# An antibody Fv against a Bradyrhizobium HNH domain

An arginine on a loop of the target, an HNH nuclease domain-containing protein from Bradyrhizobium, reaches into acidic side chains on the antibody's heavy chain. It marks one end of a site that continues across the target's strands to further loops. Structures here are modelled, and every effect on binding is a judgment computed from the predicted interface, with nothing measured.

Target sequence: MRLCALKSGQRHFAPYRTITVGARTQYVVKVSPEDYDFLMQWKWTYAVSHQGGGLVYARRSIRSGDENVTILMHRVIITERMGEERPSLKHFVDHDNGDSLDNRRINDRSRAQLAWLTAKENMAKRVGHICRPVIKPAFSPLSDIPF

Starting Fv: VH: QVQLPESGPRLVKPSETLSLTCSVSGESITDGDDYWTWIRQHPGKGLEWIGNIRYDGSTNYSPSLKTRLTISIDTSKNQFYLRLNSATAADTAVYYCARSAKVVIGRNGSTQMIDVWGQGTTVTVSS VL: DIVMTQSPLSLPVTPGEPASISCRSSQSLESSDGFNLLDWYLQKPGQSPQLLIYLASFRFSGVPDRFSGSGSGTYFTLKISRVEAEDVGVYYCMQNYQLPHTFGQGTKVEIK

Co-folded model of the target and the binder:
């Protein structure tokens, strides 16, 4: 994490696919294209976080014994797709742009969208004291241009 | 299934008030974050959005009608209403009530889709 | 007000063949979240309008997959891959980018 500018420059539009959840109210979830087919193995719904000021998260449930276990989409992505295990019980997944329905790996500011943060780090980010670094796509073959 | 029957007088004299009721059945108008919407269709013409109301009483009105228009809601009766003062022949139309369901597209972004329509009621403004 | 202009206004079709309807807006309908805030409705003869497409390309529940929406910015297209007799009626685009929400003039689709 480093100090960040409070004013945005030119945006880089990161690619995405969509997963729509909810019944009456529709919630449009953005995911990275490479994660779409993996995530579509399951039927997703939503959860509202009252501690998060009413933020909405994509989730699914599984039955484990006599209990229903909630599985959050962003946790599946960061652990099973990105290979980032939870560093400690004090870490929670943070959405860099504050959009809990944006589960892409890289957001439109070219920063990692999902990261493990402590409550202290999350607060420092919210007040603008720290931010995630820009990820340069210099090594990604983004097209099959034959030239 | 949600149904939105419209009711009210089918003939209105010029300068009088056009008043319609939409009775919502199959759900409570307080159960969601929807907008309850009025739309009209003039004879031989297309559709015109009139305005909407949320269960908390907040409204949005078409600017062309705003000075004559009142939309209100009664959550205990599960109904919402259209009042259009000083009716003229230009107000002759089929009037629809509708549900505009919320679609959340981002942190501060949402839009609507009109996913349920009433059957419509014809109101004629004529002497 | 955002002006919505449909083309064609009348579209005679032969069953089993494709059909295409365009809709142009007087300004961009793209939100800051990258979605295009345009819906398509069908009003069958003697019926109320029904939602077909929202967010320019999202098919509403129960709508057959022969209907598809595309486009961005100021230009949008509704396509019917194989027209059926039940698809006749008037098609409307609508922007919900800003108030007042506004409709196109309608495209009447009818069997030749």
């Amino acid at each position: 994490m480093r100090l960040c500018a409070l004013k945005s420059g030119q945006r880089h539009f990161a690619p995405y696919r969509t997963i729509t959840v909810g019944a009456r109210t529709q919630y449009v979830v953005k995911v990275s294209p490479e994660d779409y087919d993996f995530l579509m193995q399951w039927k997703w719904t939503y959860a509202v976080s009252h501690q998060g000021g009413g933020l909405v998260y994509a989730r699914r449930s599984i039955r484990s014994g006599d209990e229903n276990v909630t599985i959050l989409m962003h946790r599946v992505i960061i652990t099973e797709r990105m290979g980032e295990e939870r560093p400690s019980l004090k870490h929670f997944v943070d959405h860099d742009n504050g959009d809990s329905l944006d589960n892409r790996r890289i957001n439109d500011r070219s920063r990692a969208q999902l990261a493990w943060l402590t409550a202290k780090e999350n607060m420092a980010k919210r007040v603008g004291h720290i931010c995630r670094p820009v990820i340069k796509p210099a090594f990604s073959p983004l097209s099959d241009i034959p030239f | 299934q949600v149904q939105l029957p419209e009711s009210g007088p089918r003939l209105v004299k010029p300068s009088e008030t056009l008043s319609l009721t939409c009775s919502v059945s199959g759900e409570s108008i307080t159960d969601g974050d929807d907008y309850w919407t009025w739309i009209r269709q003039h004879p031989g013409k297309g559709l015109e959005w009139i305005g909407n109301i949320r269960y908390d009483g907040s409204t949005n009105y078409s600017p062309s009608l705003k000075t004559r228009l009142t939309i209100s809601i009664d959550t205990s009766k599960n109904q919402f209403y259209l009042r259009l003062n000083s009716a003229t022949a230009a107000d002759t139309a089929v009037y629809y009530c509708a549900r505009s369901a919320k679609v959340v597209i981002g942190r501060n972004g949402s839009t609507q889709m009109i996913d349920v329509w009433g059957q419509g009621t014809t109101v004629t403004v004529s002497s | 007000d955002i002006v919505m202009t449909q083309s064609p206004l009348s579209l005679p079709v032969t069953p089993g063949e494709p059909a295409s309807i365009s809709c142009r807006s007087s300004q961009s309908l793209e939100s800051s979240d990258g979605f295009n805030l345009l819906d398509w409705y069908l009003q069958k003869p003697g019926q109320s309008p029904q939602l077909l497409i929202y967010l320019a390309s999202f098919r509403f529940s129960g709508v057959p997959d022969r209907f598809s929406g595309s486009g961005s910015g100021t230009y949008f297209t509704l396509k019917i891959s194989r027209v059926e007799a039940e698809d006749v009626g008037v098609y409307y685009c609508m922007q919900n980018y800003q108030l007042p929400h506004t409709f196109g003039q309608g495209t009447k689709v009818e069997i030749k």

Numbering runs sequentially along each chain. Antibody residues carry VH or VL, and unprefixed residues belong to the target.

At the start, that arginine, R24, forms salt bridges with VH E27 and VH D34. CDR-H3 pairs with a target strand, VH K102 making backbone hydrogen bonds with Q26, and VH V104 with Q26 and V28. VL F35 rests against Y16, T18, V28 and K30. Each step modifies the baseline, the best design so far.

## CDR-L1 beside the target's loops

Step 1 changes S to D at VL position 32, and computed binding stays about level. The serine only grazes R11, and the aspartate makes no lasting contact. An acid near an arginine could form a salt bridge, but none persists here, and the serine stays.

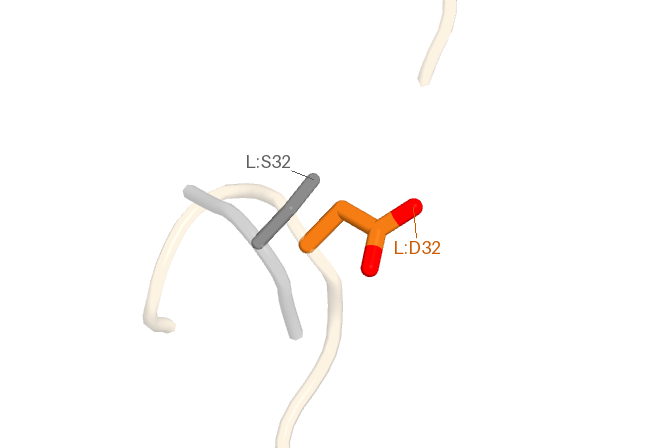
S to D at VL position 32, with no target residue near enough to draw; close-ups show old side chains in gray, new ones in orange and target residues in blue. The close-ups each come from a single predicted structure, whose polar contacts are dashed; the text counts only contacts that most of the models share.

Step 2 changes D to N at VL position 33 and G to Y at VL position 34. The pair is predicted to stabilize the complex. VL N33 keeps the backbone hydrogen bond to K30 while removing a negative charge close to D99. Where the glycine only brushed Y16, VL Y34 lies against H12, F13 and D108, hydrogen bonds to the F13 backbone, and bonds to Y16 through its own backbone. VH I105 also gains contact with V28. Less repulsion and more buried surface could both help, though this step cannot separate them. Both changes enter the baseline.

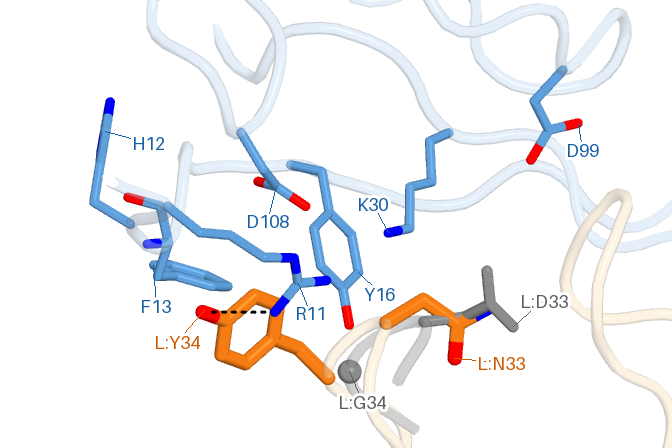
D to N at VL position 33 and G to Y at VL position 34, with R11, H12, F13, Y16, K30, D99 and D108.

## CDR-L2 on the strands

Step 3 changes F to N at VL position 58, and computed binding goes up. The phenylalanine lay on T18 and V28, whereas the asparagine hydrogen bonds to T18. Around it, VL Y54 switches its hydrogen bond from Q26 to T20, and VL L55 settles onto V28. VL F35 loses touch with T18, and VH R107 loses a backbone hydrogen bond to D99. A small amide plausibly suits the threonine hydroxyl, though the rearranged neighbors may matter as much. VL N58 is carried forward.

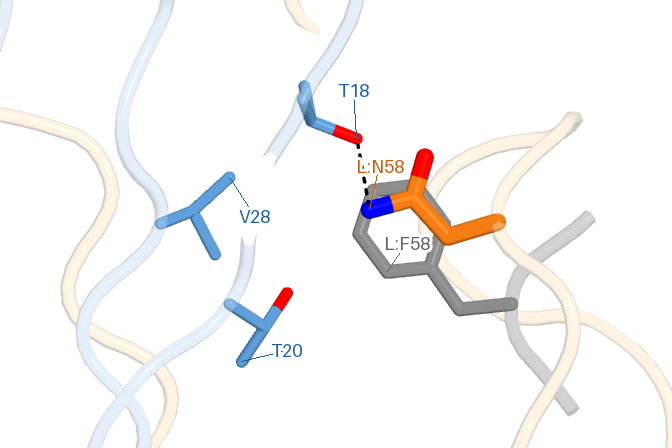
F to N at VL position 58, with T18, T20 and V28.

## CDR-L1 at F13

In step 4, Y to H at VL position 34 leaves computed binding essentially unchanged. In the current baseline, the tyrosine touches F13 and D108 and has the backbone bond to Y16. Histidine retains F13 and Y16 but gives up D108, while VH R107 slips off the target's L55. A smaller aromatic ring appears sufficient. The baseline keeps tyrosine.

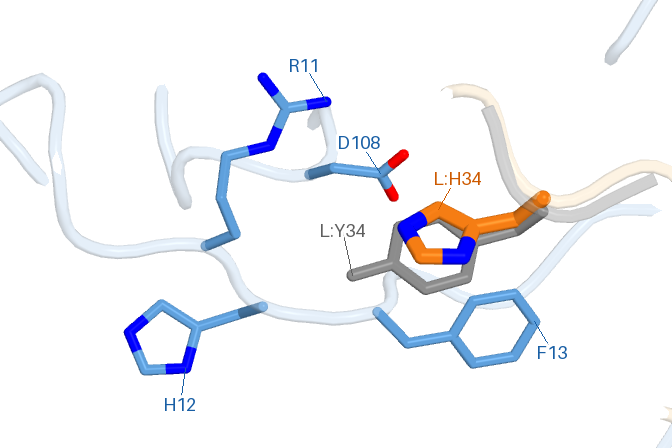
Y to H at VL position 34, with R11, H12, F13 and D108.

## The heavy chain along R24 and the paired strand

Step 5, D to W at VH position 31, is predicted to be roughly neutral. The aspartate's backbone hydrogen bond to R24 gives way to tryptophan packing against R24 and T25. VH D33 gains a hydrogen bond to T25, and VH R107 again leaves L55. The gains and losses may simply offset each other, and the change is not kept.

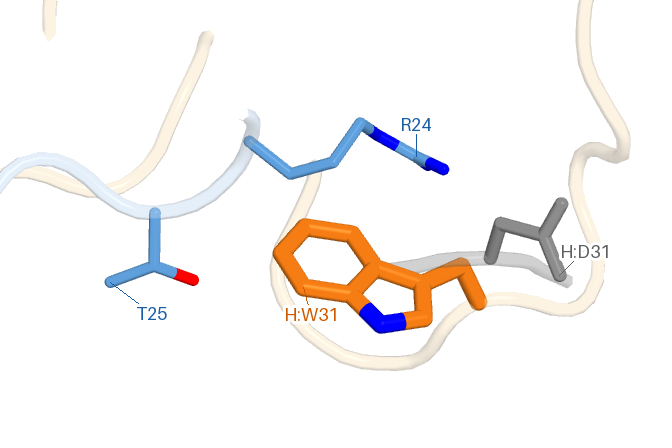
D to W at VH position 31, with R24 and T25, the old binder laid onto the new pose.

Step 6 combines G to D at VH position 32 with V to T at VH position 104, and computed binding goes down sharply. The glycine lightly touched R24, while the aspartate finds no stable partner. VH T104 preserves the strand pairing and the contact with Y27. VH D31 exchanges its backbone bond to R24 for a salt bridge, VH D33 bonds to T25, and VH R99 moves away from the like charge of R24, but VH K102 loses its packing on T25.

These contacts hardly explain so large a drop. The loop may need glycine's flexibility, or a hydroxyl may sit poorly where valine met the Y27 ring. Neither change is isolated, and both are discarded.

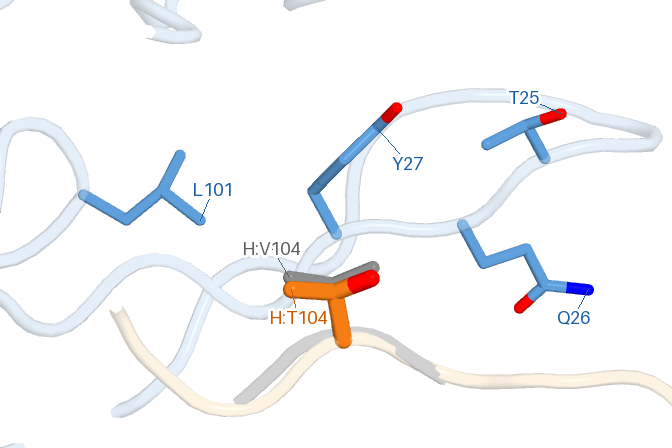
V to T at VH position 104, with T25, Q26, Y27 and L101.

## The light chain from F13 to T20

Step 7 returns Y to G at VL position 34, which is predicted to destabilize the complex. The backbone bond to Y16 survives, but the position loses F13 and D108. VL E30 moves against F13, and VH R107 loses its hydrogen bond to the G98 backbone. Because VL N33 is still present, this shows that the tyrosine contributes in its own right, and it stays.

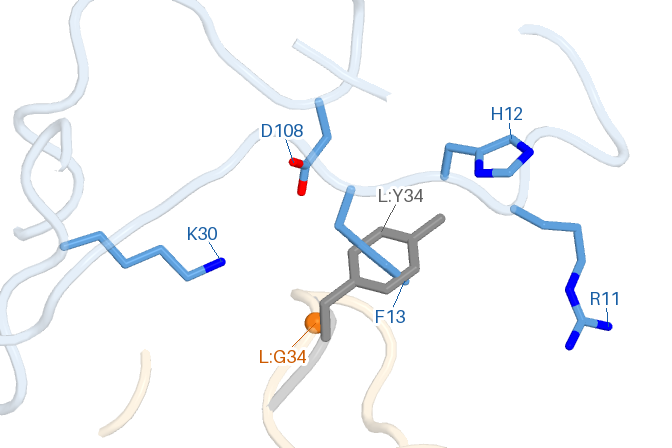
Y to G at VL position 34, with R11, H12, F13, K30 and D108.

With step 8, Y to K at VL position 34, computed binding goes down. Lysine holds only the backbone bond to Y16, neither covering F13 nor pairing with D108. A long, flexible cation seems a poor substitute for a flat ring, so the baseline stands.

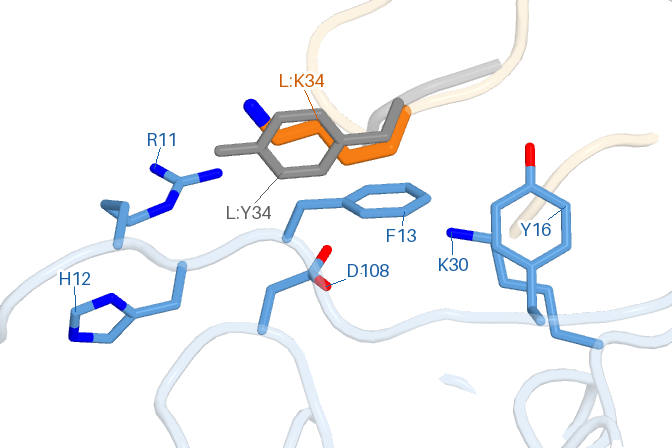
Y to K at VL position 34, with R11, H12, F13, Y16, K30 and D108.

Step 9 changes Y to S at VL framework position 54 and N to W at VL position 58, with little net effect on computed binding. The hydrogen bonds to T20 and T18 disappear. The serine has no regular partner, the tryptophan spreads over T20 and Q26, and VH R107 comes off L55. The large ring may compensate for the missing tyrosine, so this face does not seem to reject aromatics at position 58 outright. Neither change is adopted.

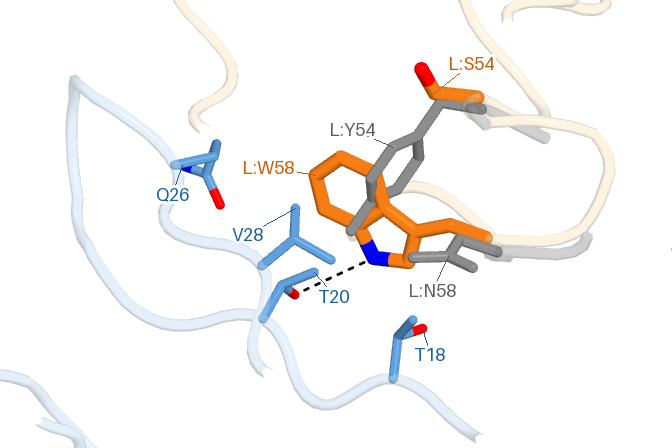
Y to S at VL position 54 and N to W at VL position 58, with T18, T20, Q26 and V28.

## The CDR-H3 tip and CDR-L1

Step 10 changes R to A at VH position 107, and the predicted stability of the complex holds steady. The arginine lay against L55 and hydrogen bonded to the G98 backbone. Alanine instead touches D99 and bonds to it through its own backbone, apparently an even exchange. Arginine remains in the baseline.

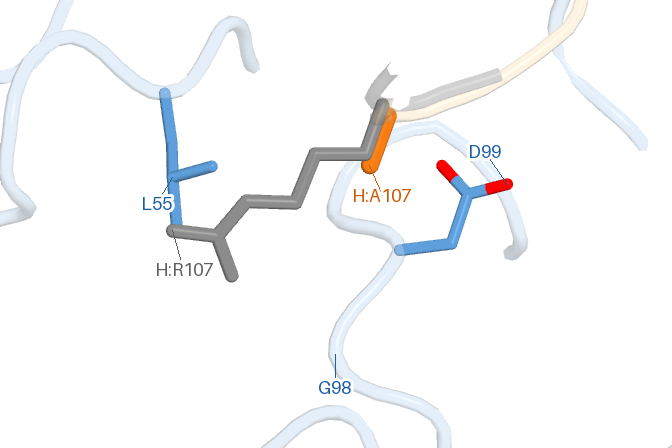
R to A at VH position 107, with L55, G98 and D99.

Step 11, Y to A at VL position 34, is predicted to destabilize the complex. Alanine still touches F13 and keeps the Y16 backbone bond, and VL E30 also reaches F13, but D108 is lost. Histidine lost D108 without a penalty, so the likelier shortfall is that a methyl group covers less of F13 than a ring does. The change is dropped.

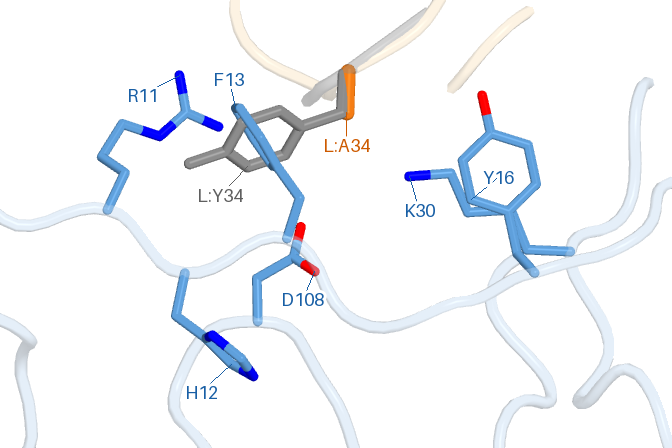
Y to A at VL position 34, with R11, H12, F13, Y16, K30 and D108.

In step 12, R to L at VH position 107 barely moves computed binding. Like alanine, leucine trades the L55 and G98 contacts for packing and a backbone bond at D99. Neither positive charge nor extra hydrophobic bulk seems decisive here, and the baseline is unchanged.

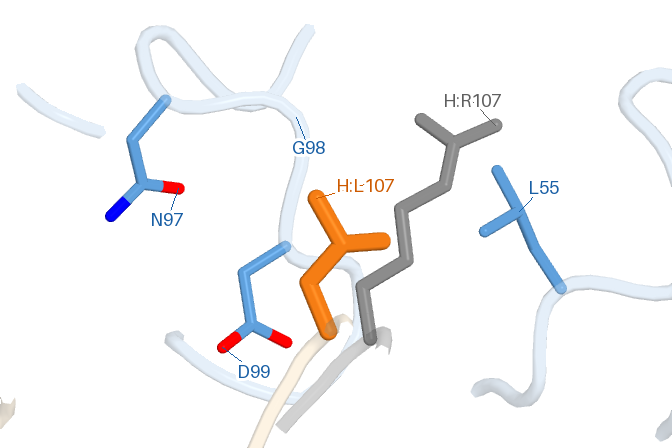
R to L at VH position 107, with L55, N97, G98 and D99.

## The first loop of each chain and CDR-H3

Step 13 pairs G to S at VH position 32 with F to R at VL position 35, and is predicted to destabilize the complex severely. The model cannot place this Fv reliably, so there are no new contacts to read. The glycine had skimmed R24, and the phenylalanine sat against Y16, V28 and K30. Arginine would bring charge onto a largely nonpolar patch beside a lysine, a plausible cause. However, step 6 also replaced this glycine and fell steeply, so either change could be responsible. Both are set aside.

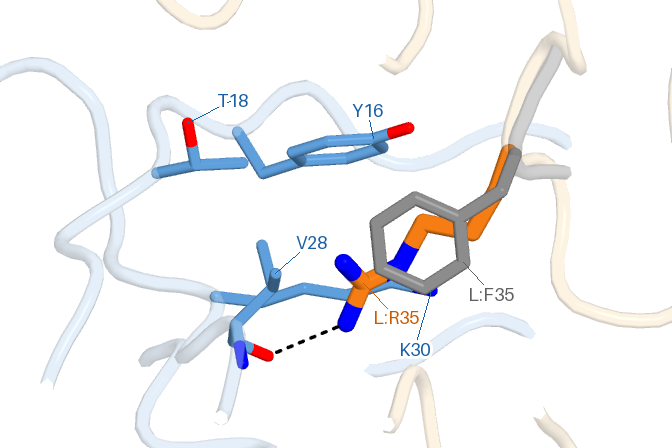
F to R at VL position 35, with Y16, T18, V28 and K30.

Step 14 changes R to G at VH position 107 and Y to G at VL position 34. Computed binding goes down by a wide margin. The glycines make only backbone bonds, to D99 and Y16 respectively, and the contacts with L55, G98, F13 and D108 vanish. The drop exceeds that of step 7, suggesting an added cost from VH G107, perhaps a looser loop or the absence of packing that alanine and leucine still supply. That change is not tried alone, and the pair is not kept.

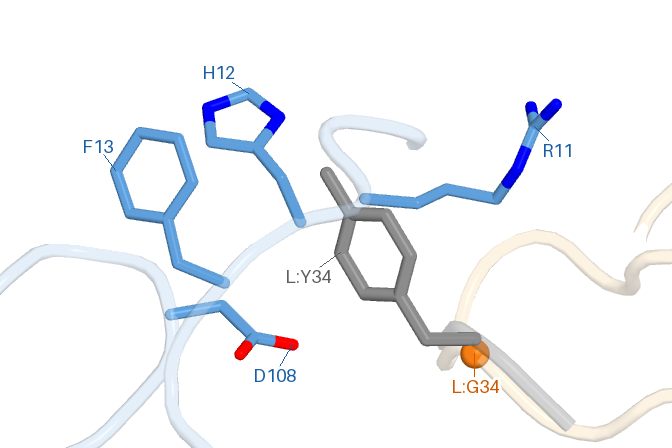
Y to G at VL position 34, with R11, H12, F13 and D108.

Step 15 changes D to N at VH position 31, with no appreciable shift in computed binding. The backbone bond to R24 goes, and the asparagine makes no persistent contact. Together with step 5, this suggests that the charge here is dispensable. The aspartate stays.

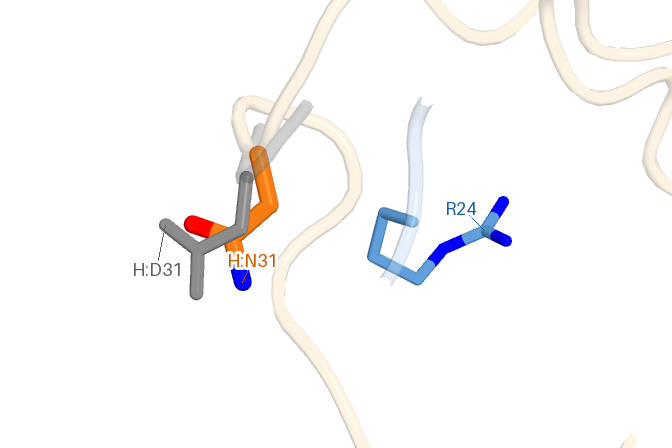
D to N at VH position 31, with R24.

## The whole interface

The best design is the baseline from step 3, carrying VL N33, VL Y34 and VL N58. Its computed binding is far above that of the start, and its interface is modelled with confidence.

Final Fv: VH: QVQLPESGPRLVKPSETLSLTCSVSGESITDGDDYWTWIRQHPGKGLEWIGNIRYDGSTNYSPSLKTRLTISIDTSKNQFYLRLNSATAADTAVYYCARSAKVVIGRNGSTQMIDVWGQGTTVTVSS VL: DIVMTQSPLSLPVTPGEPASISCRSSQSLESSNYFNLLDWYLQKPGQSPQLLIYLASNRFSGVPDRFSGSGSGTYFTLKISRVEAEDVGVYYCMQNYQLPHTFGQGTKVEIK

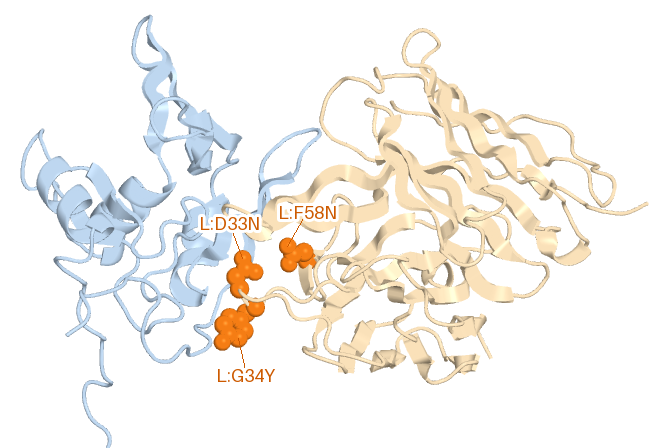
The final complex, with the target in pale blue, the binder in pale orange and side chains that differ from the start as orange spheres.

The predictions favor a binder that pairs CDR-H3 with the backbone of Q26 and V28, offers R24 the acids VH E27 and VH D34, and covers Y16, V28 and K30 with VL F35. These features persist from the start, though none is tested singly.

The clearest preference is an aromatic ring against F13 at VL position 34, where tyrosine or histidine serves and glycine, alanine and lysine fall short. Asparagine at VL position 58 is favored over phenylalanine beside T18. A neutral amide at VL position 33 looks sensible near D99, although its own contribution is unresolved. VH positions 31 and 107 and VL position 32 tolerate the single changes tried.

The predictions argue against putting glycine at both VH position 107 and VL position 34. They also counsel caution in replacing VH G32, making VH V104 polar or giving VL F35 a charge, each of which appears only within a strongly unfavorable pair.